# Side-chain replacements in a minibinder against YceD

The target is large ribosomal RNA subunit accumulation protein YceD from Desulfurobacteriaceae.

Target sequence: MKRKINLNEVTDKEPIKVDTEIQPSLLELPKEEVVSSTPFKLHIEVYKKPVGYDIYGRIEGEVELICSRCNKSFKEKMRKSFYYQLMPTSEITGGEIKAGDLDVKFADSDALDLAEVVKEQVLLNLPLKPLCDEQCQVPDVPFEEGSIEEDKRWEKLKTFKDKLKEKEK

Starting binder sequence: DEFVEATYRLYINLVRFARREGLMSRAVRRAFARLRRALERGGRDAIIRRYHEARLVVKNAKRLKRRLESQ

Computed backbone of the complex, before any changes:
């Protein structure tokens, strides 16, 4: 099974196209977000650009998640197409970010690690609030204990703002 | 040094973009905190990795916001 694409082999006339399958042990998905997964099928195409590369692909597999409402594990199919532009880090300019810039990835390696590509796409496409069923019920709790509101948010925000103000000056 | 400086500026501008677009979810703030720590004490590979993670989280937040607005 192919695990890496050698970017030096990609030319204007010869893009590289790979179909492979990445085993869960190679993905190293964080256990706190993904309990387990199937192997993931990857289709990936790499095209040479005057600077960098265009990457197109699709992943297909299944992940086991924990429902944020009922706390039971459940399985969710994942089939997603993706695109990004791969640029050398010398192209980092520190300029203003526009929406299209979110599709640019910076790397200096001559190899594209396919397990890392799949891992990144799996993590990107995880639901923010996983639910096993739209109609699942909160577990029966005979008594809810009141809680004091936490102010952790304001401390993080204050620190963050202070750093931004220093840079603006 | 040039890499770190340029990437720090890129980080600041990514934060500004996320604020401007209304994308400062809990996931986005967590990704930014991780990237900031990498810029402060991480090596080149860690900085690149955390920037990519932050970029992806912001992209997902933007996609989800667009879906909610289009109803």
């Amino acid at each position: 099974m192919k695990r890496k694409i050698n970017l030096n082999e990609v030319t204007d006339k010869e893009p590289i196209k790979v179909d492979t399958e990445i085993q869960p042990s190679l993905l190293e998905l964080p256990k706190e977000e993904v309990v387990s997964s199937t192997p993931f099928k990857l289709h990936i195409e790499v095209y040479k650009k005057p600077v960098g590369y265009d990457i197109y692909g699709r992943i297909e597999g299944e992940v086991e998640l924990i429902c944020s409402r009922c706390n039971k594990s459940f399985k969710e199919k994942m089939r997603k197409s993706f695109y990004y532009q791969l640029m050398p880090t010398s192209e980092i300019t520190g300029g203003e970010i526009k929406a299209g810039d979110l599709d640019v990835k910076f790397a200096d390696s001559d190899a594209l690690d396919l397990a890392e590509v799949v891992k990144e796409q799996v993590l990107l496409n995880l639901p923010l609030k996983p639910l096993c069923d739209e109609q699942c019920q909160v577990p029966d709790v005979p008594f809810e204990e009141g809680s004091i509101e936490e102010d952790k948010r304001w401390e993080k925000l204050k620190t963050f703002k202070d750093k931004l103000k220093e840079k603006e000056k | 040094d040039e890499f770190v400086e340029a990437t720090y500026r890129l980080y600041i501008n990514l934060v500004r973009f996320a604020r401007r677009e209304g994308l400062m979810s809990r996931a986005v703030r967590r990704a930014f905190a991780r990237l900031r720590r990498a810029l402060e004490r991480g090596g080149r590979d860690a900085i690149i990795r955390r920037y990519h993670e932050a970029r992806l989280v912001v992209k997902n937040a933007k996609r989800l916001k667009r879906r909610l607005e289009s109803q």

All structures here are computed, and every gain, loss or lack of change in binding is a prediction rather than a measurement.

## Around target Ile92, Ile97 and Phe106

F17L shortens a side chain in binder helix 1 that lies against target Ile97, Lys98, Ala99 and Leu102. Predicted binding is reduced relative to the starting design, which remains the running best. The variant cannot be placed reliably on the target, but leucine probably covers this patch less fully than the aromatic ring.

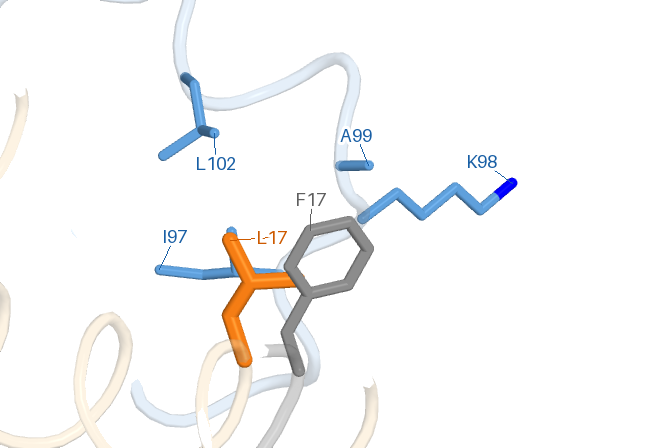
F17L beside target Ile97, Lys98, Ala99 and Leu102, with the old side chain in gray, the new one in orange and target residues in blue. Each close-up shows one of several predicted models, with close polar atoms joined by dashes; the text counts only contacts that most of the models share.

In binder helix 3, Y51R replaces a tyrosine that rests on target Phe106. The replacement is computed to be unfavorable and is dropped. The modelled complex is uncertain, although exchanging an aromatic partner for a charged one plausibly suits this nonpolar site poorly.

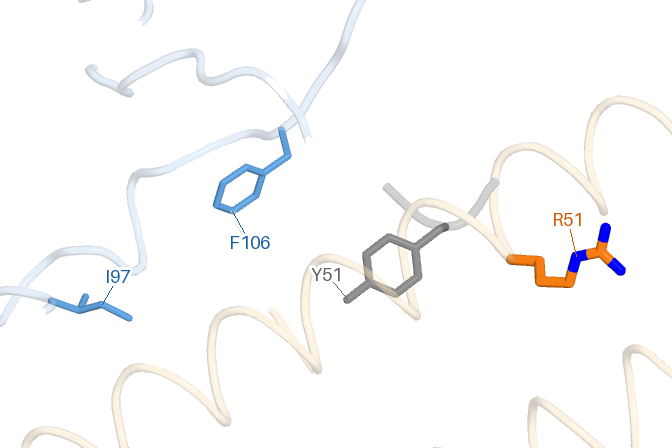
Y51R with target Ile97 and Phe106.

T7F enlarges a helix 1 residue that only grazes target Ile92. Predicted affinity rises, and the variant becomes the running best. Binder Phe7 packs against target Thr89 and Ile92, and the added nonpolar contact appears to outweigh the loss of a salt bridge between binder Arg44 and target Asp108.

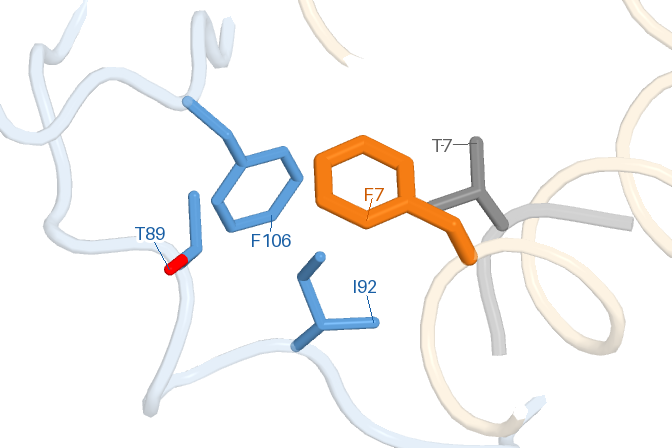
T7F among target Thr89, Ile92 and Phe106.

## Around target Asp103, Lys105 and Leu124

Binder Lys59, in helix 3, forms a salt bridge with target Asp103 and lies against target Leu124. With K59Y, predicted affinity falls sharply, so lysine stays. No dependable binding pose emerges. A likely cause is that the bulky, neutral tyrosine cannot replace the charge pairing with the aspartate.

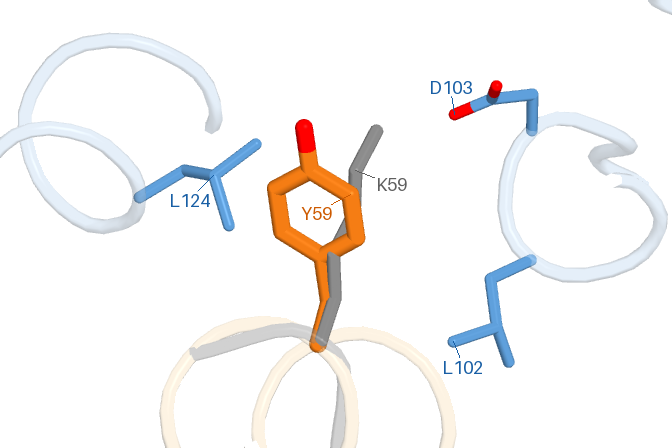
K59Y superimposed on the earlier design's pose, with target Leu102, Asp103 and Leu124.

N60R lengthens the next binder residue, which has only marginal contact with target Leu123, Leu124 and Leu128. Predicted binding is improved, and the replacement is carried forward. Arg60 forms a salt bridge with target Glu33, hydrogen bonds to the backbone of target Leu123 and leans on target Leu126. Arginine seems to fit because its long stem can follow the leucines while its charged tip reaches polar partners.

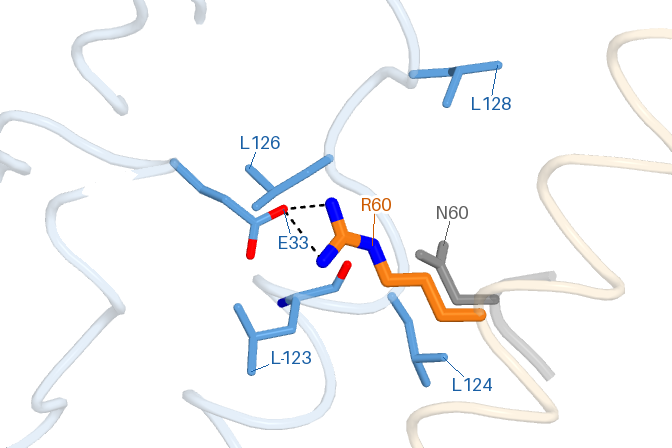
N60R with target Glu33, Leu123, Leu124, Leu126 and Leu128.

N13Y/K59I alters both contacting helices. Binder Asn13 hydrogen bonds to the backbone of target Gly94 and Gly95 and touches Ile97, while binder Lys59 pairs with target Asp103 and contacts Leu102 and Leu124. The combination is computed to be strongly unfavorable and is discarded. Its placement on the target is unreliable. Loss of the salt bridge, crowding of the glycine loop by tyrosine, or both could be responsible.

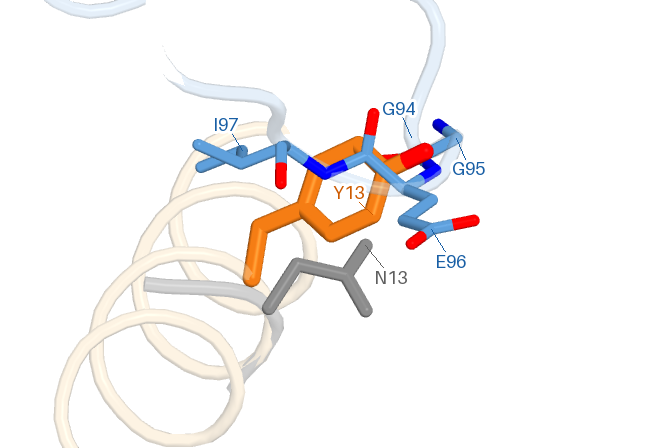
N13Y superimposed on the earlier design's pose, with target Gly94, Gly95, Glu96 and Ile97.

H52N replaces a helix 3 histidine that contacts target Lys105 and Phe106 and hydrogen bonds to the Phe106 backbone. Predicted affinity rises, giving a new running best. Asn52 keeps the hydrogen bond and the Lys105 contact. Nearby, binder Tyr51 settles onto target Phe106, and binder Arg55 gains packing and a backbone hydrogen bond at target Val104 while losing a close approach to the like-charged Lys105. The smaller amide may let its neighbors seat better along this target strand.

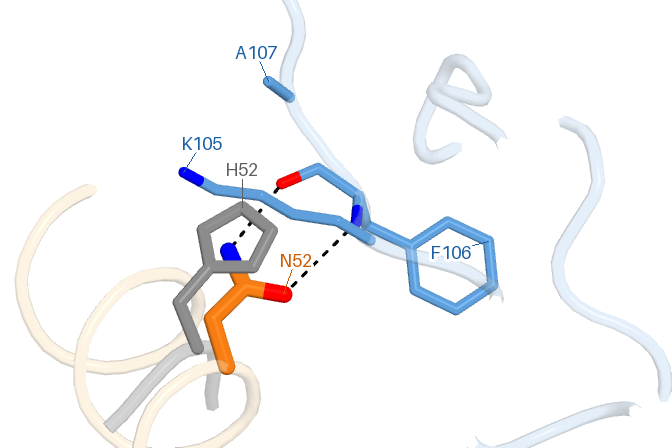
H52N alongside target Lys105, Phe106 and Ala107.

## The end of helix 3 and target Leu124 to Leu128

In R63Q/S70A, the original binder Arg63 hydrogen bonds to target Asn125 and the Leu124 backbone, whereas binder Ser70 has no persistent target contact. Predicted binding is essentially unchanged, and neither replacement is kept. Gln63 only brushes target Leu124, and binder Arg55 loses its packing on target Val104. The hydrogen bonds of Arg63 may be worth little, perhaps because water competes for them.

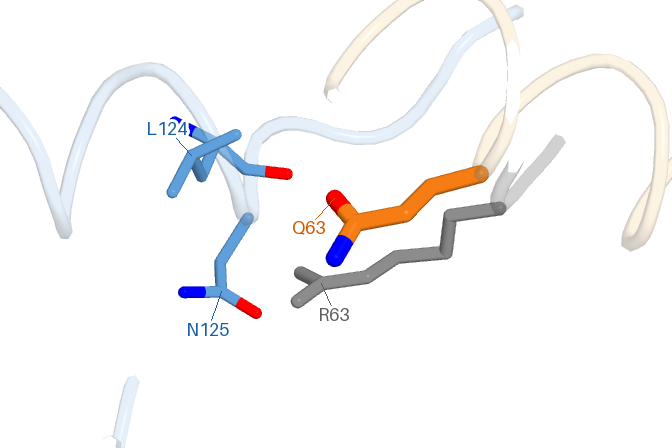
R63Q with target Leu124 and Asn125.

R63L/L64E removes the same hydrogen-bonding arginine along with a binder leucine that sits against target Leu128. The pair is computed to be favorable and enters the running best. Leu63 scarcely reaches target Leu124, Glu64 still contacts target Leu128, and binder Arg60 now packs there too. Glutamate might help position Arg60, one helical turn away, but this variant alone does not separate the two replacements.

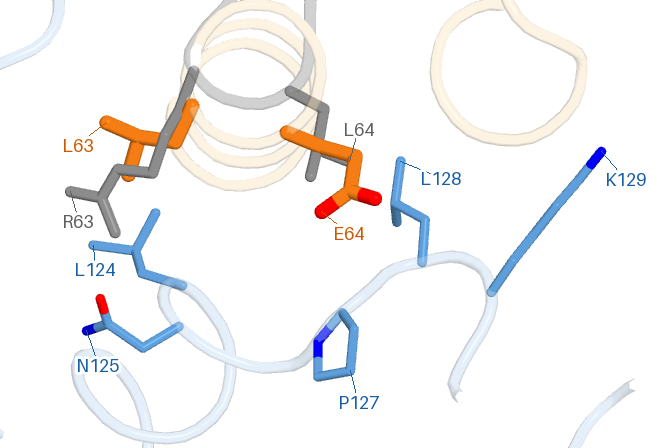
R63L/L64E with target Leu124, Asn125, Pro127, Leu128 and Lys129.

A61R puts a long, charged side chain where binder alanine just skims target Leu128. Predicted affinity holds about level, so alanine is retained. Arginine makes the same marginal contact, suggesting that the extra length finds no partner.

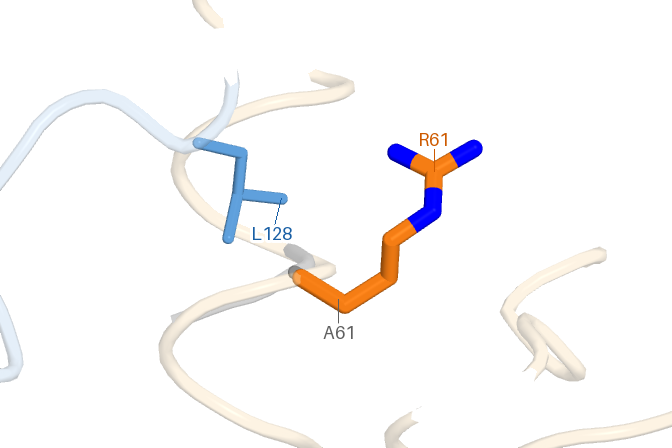
A61R near target Leu128.

## The glycine loop and the surface facing helix 3

L10V/I48R changes binder Leu10, which nestles among target Ile92, Ile97 and Phe106, and binder Ile48, which rests on target Thr89. Predicted binding is reduced, and the running best stands. Val10 retains only Ile92, and Arg48 makes glancing contact with target Phe106 and Ala107. Binder Arg44 loses the bonds to target Thr89 and Asp108 that it has in the running best, and binder Asn52 shifts its hydrogen bond from the target Phe106 backbone to Glu120. Thinner nonpolar packing at either position could explain the result.

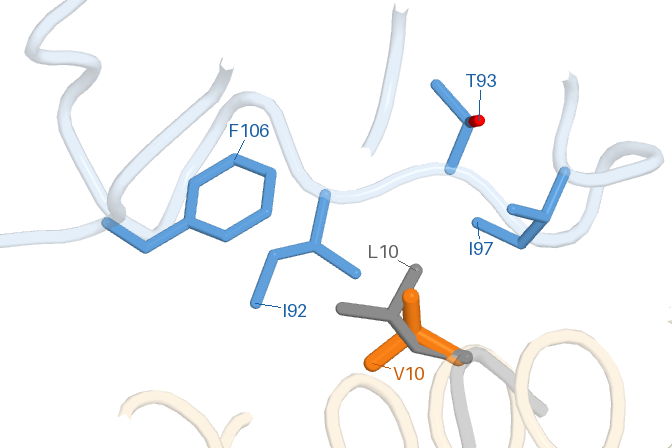
L10V with target Ile92, Thr93, Ile97 and Phe106.

L63R restores arginine where the binder leucine hardly meets target Leu124. The replacement is computed to be neutral and is not adopted. Arg63 lies against Leu124 and hydrogen bonds to target Asn125, but binder Leu56 loses its Leu124 contact and binder Arg60 its bond to the target Leu123 backbone. Since position 63 makes little difference here, the gain from R63L/L64E probably comes from Glu64.

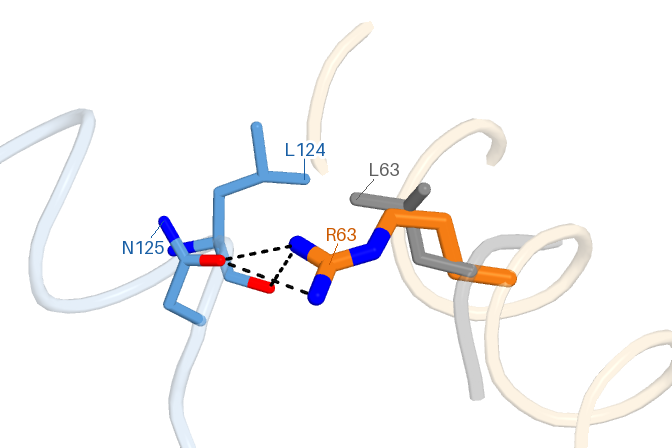
L63R beside target Leu124 and Asn125.

N13G/R20E alters two polar residues of helix 1. Binder Asn13 bonds to the backbone of target Gly94 and Gly95, and binder Arg20 pairs with target Glu96 and bonds to the Ile97 backbone. Predicted binding is about the same, and the variant is set aside. Gly13 only grazes target Gly95 and Ile97, Glu20 has no lasting contact, and binder Phe7 gains contact with target Phe106. The contacts do not readily explain why so much polar bonding can be spared.

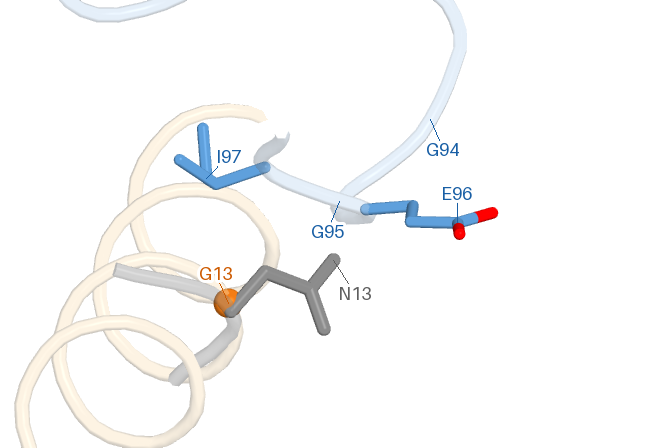
N13G with target Gly94, Gly95, Glu96 and Ile97.

K59W places a large ring where the binder lysine pairs with target Asp103 and touches Leu102 and Leu124. Predicted affinity falls, and Lys59 is kept. Tryptophan packs against these same residues but forms no salt bridge. Together with the tyrosine and isoleucine variants, this suggests that packing does not substitute for positive charge here.

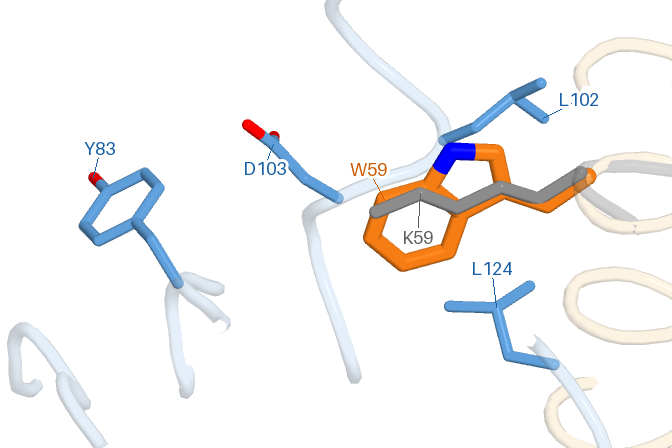
K59W among target Tyr83, Leu102, Asp103 and Leu124.

## Target Gly94 to Asp108 and the adjoining Leu124

K62Y/L63R replaces two helix 3 residues with only faint contacts, Lys62 near target Ala99 and Leu102, and Leu63 near target Leu124. Predicted binding is improved, and both replacements are carried forward. Tyr62 packs against Ala99 and Leu102, Arg63 engages target Leu124 and Asn125, and binder Arg60 again loses its bond to the target Leu123 backbone. Because L63R alone is neutral on the same background, the gain likely comes from the tyrosine ring covering nonpolar surface.

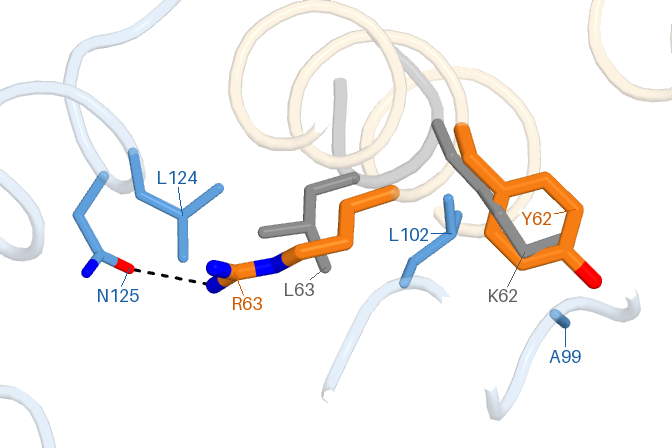
K62Y/L63R with target Ala99, Leu102, Leu124 and Asn125.

R9L replaces a helix 1 arginine that lightly touches target Gly94. Predicted affinity is largely unchanged, and arginine remains. Leu9 packs against Gly94, while binder Leu10 loses contact with target Ile97, so the two effects may cancel.

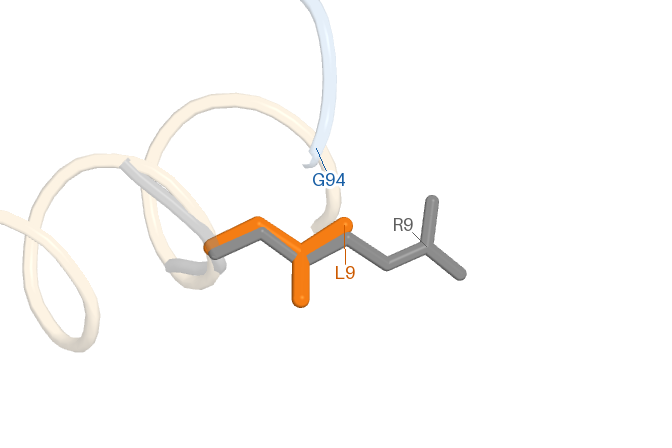
R9L next to target Gly94.

I48Q/N52F changes binder Ile48, which contacts target Thr89, and binder Asn52, which touches target Lys105 and bonds to the Phe106 backbone. The pair is computed to be unfavorable and is not kept. Gln48 now bonds to that backbone and touches target Ala107, Phe52 lies on Lys105 and Ala107, and binder Tyr51 gains backbone bonds to target Val104 and Phe106. However, binder Phe3 and Arg55 lose packing on target Thr89 and Leu102, respectively, and binder Arg44 loses its salt bridge to target Asp108. The new hydrogen bonds apparently do not repay these losses.

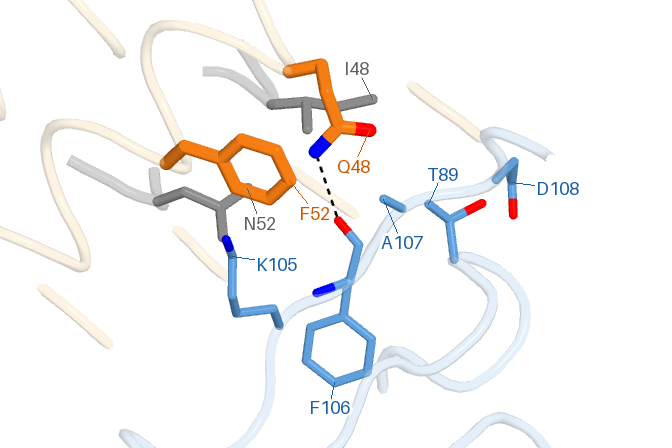
I48Q/N52F with target Thr89, Lys105, Phe106, Ala107 and Asp108.

F17V puts a small branched residue in place of the binder ring that spans target Ile97, Lys98, Ala99 and Leu102. Predicted binding is greatly reduced, and phenylalanine stays. Val17 reaches only Ile97, and binder Asn13 and Arg20 lose backbone hydrogen bonds to target Gly94 and Ile97, respectively. In keeping with F17L, the full ring seems necessary to fill this site, and it may also steady the neighboring loop contacts.

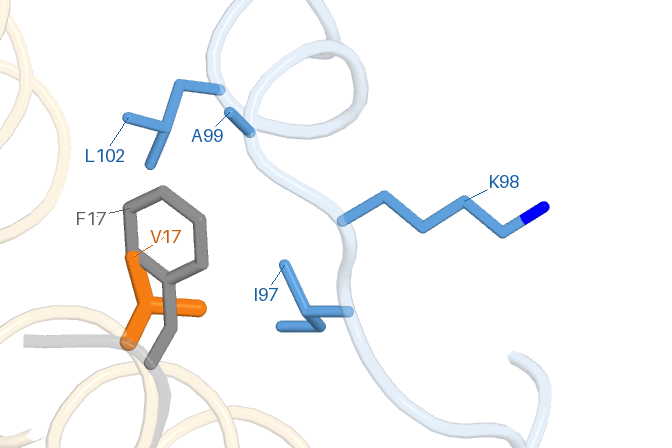
F17V with target Ile97, Lys98, Ala99 and Leu102.

R63I replaces the binder arginine that lies on target Leu124 and hydrogen bonds to Asn125. The computed effect is neutral, leaving the running best as it is. Ile63 makes only fleeting contact with Leu124, which, like the glutamine and leucine variants, suggests a tolerant position.

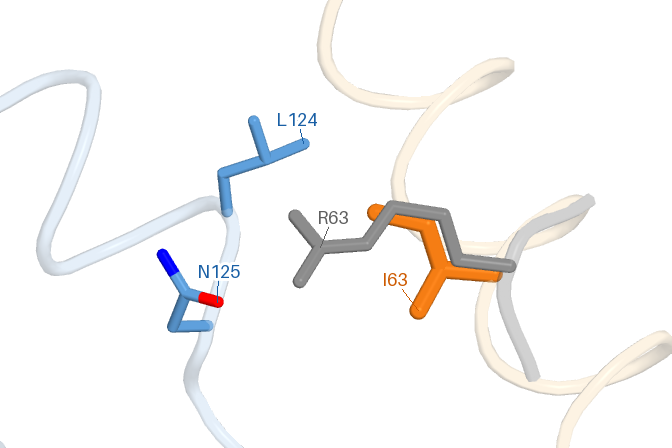
R63I near target Leu124 and Asn125.

## The whole interface

The overall best design is the one obtained with K62Y/L63R. It differs from the start by T7F/H52N/N60R/K62Y/L64E, its predicted binding is greatly improved, and its interface is modelled with confidence.

Final binder sequence: DEFVEAFYRLYINLVRFARREGLMSRAVRRAFARLRRALERGGRDAIIRRYNEARLVVKRAYREKRRLESQ

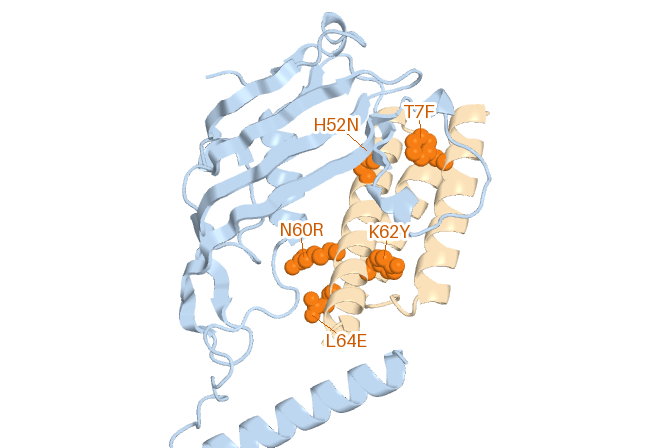
The final complex, with the target in pale blue, the binder in pale orange and side chains that differ from the start as orange spheres.

On binder helix 1, the predictions favor large nonpolar side chains: Phe17 against target Ile97 to Leu102, and Phe7 against target Thr89 and Ile92. Binder Leu10, and Ile48 on helix 3, appear worth keeping, although they are changed only in combinations.

On helix 3, they favor aromatic residues at position 51, facing target Phe106, and position 62, facing target Ala99 and Leu102, with a compact hydrogen-bonding asparagine at position 52. Long, positive side chains suit positions 59 and 60, opposite target Asp103 and Glu33, and glutamate appears preferable to leucine at position 64. Binder positions 9, 61, 63 and 70 tolerate the replacements tried, as do 13 and 20 in N13G/R20E.

The predictions argue against shrinking binder Phe17, putting arginine in place of Tyr51, or trading the charge of Lys59 for neutral bulk. They also disfavor the pairs N13Y/K59I, L10V/I48R and I48Q/N52F.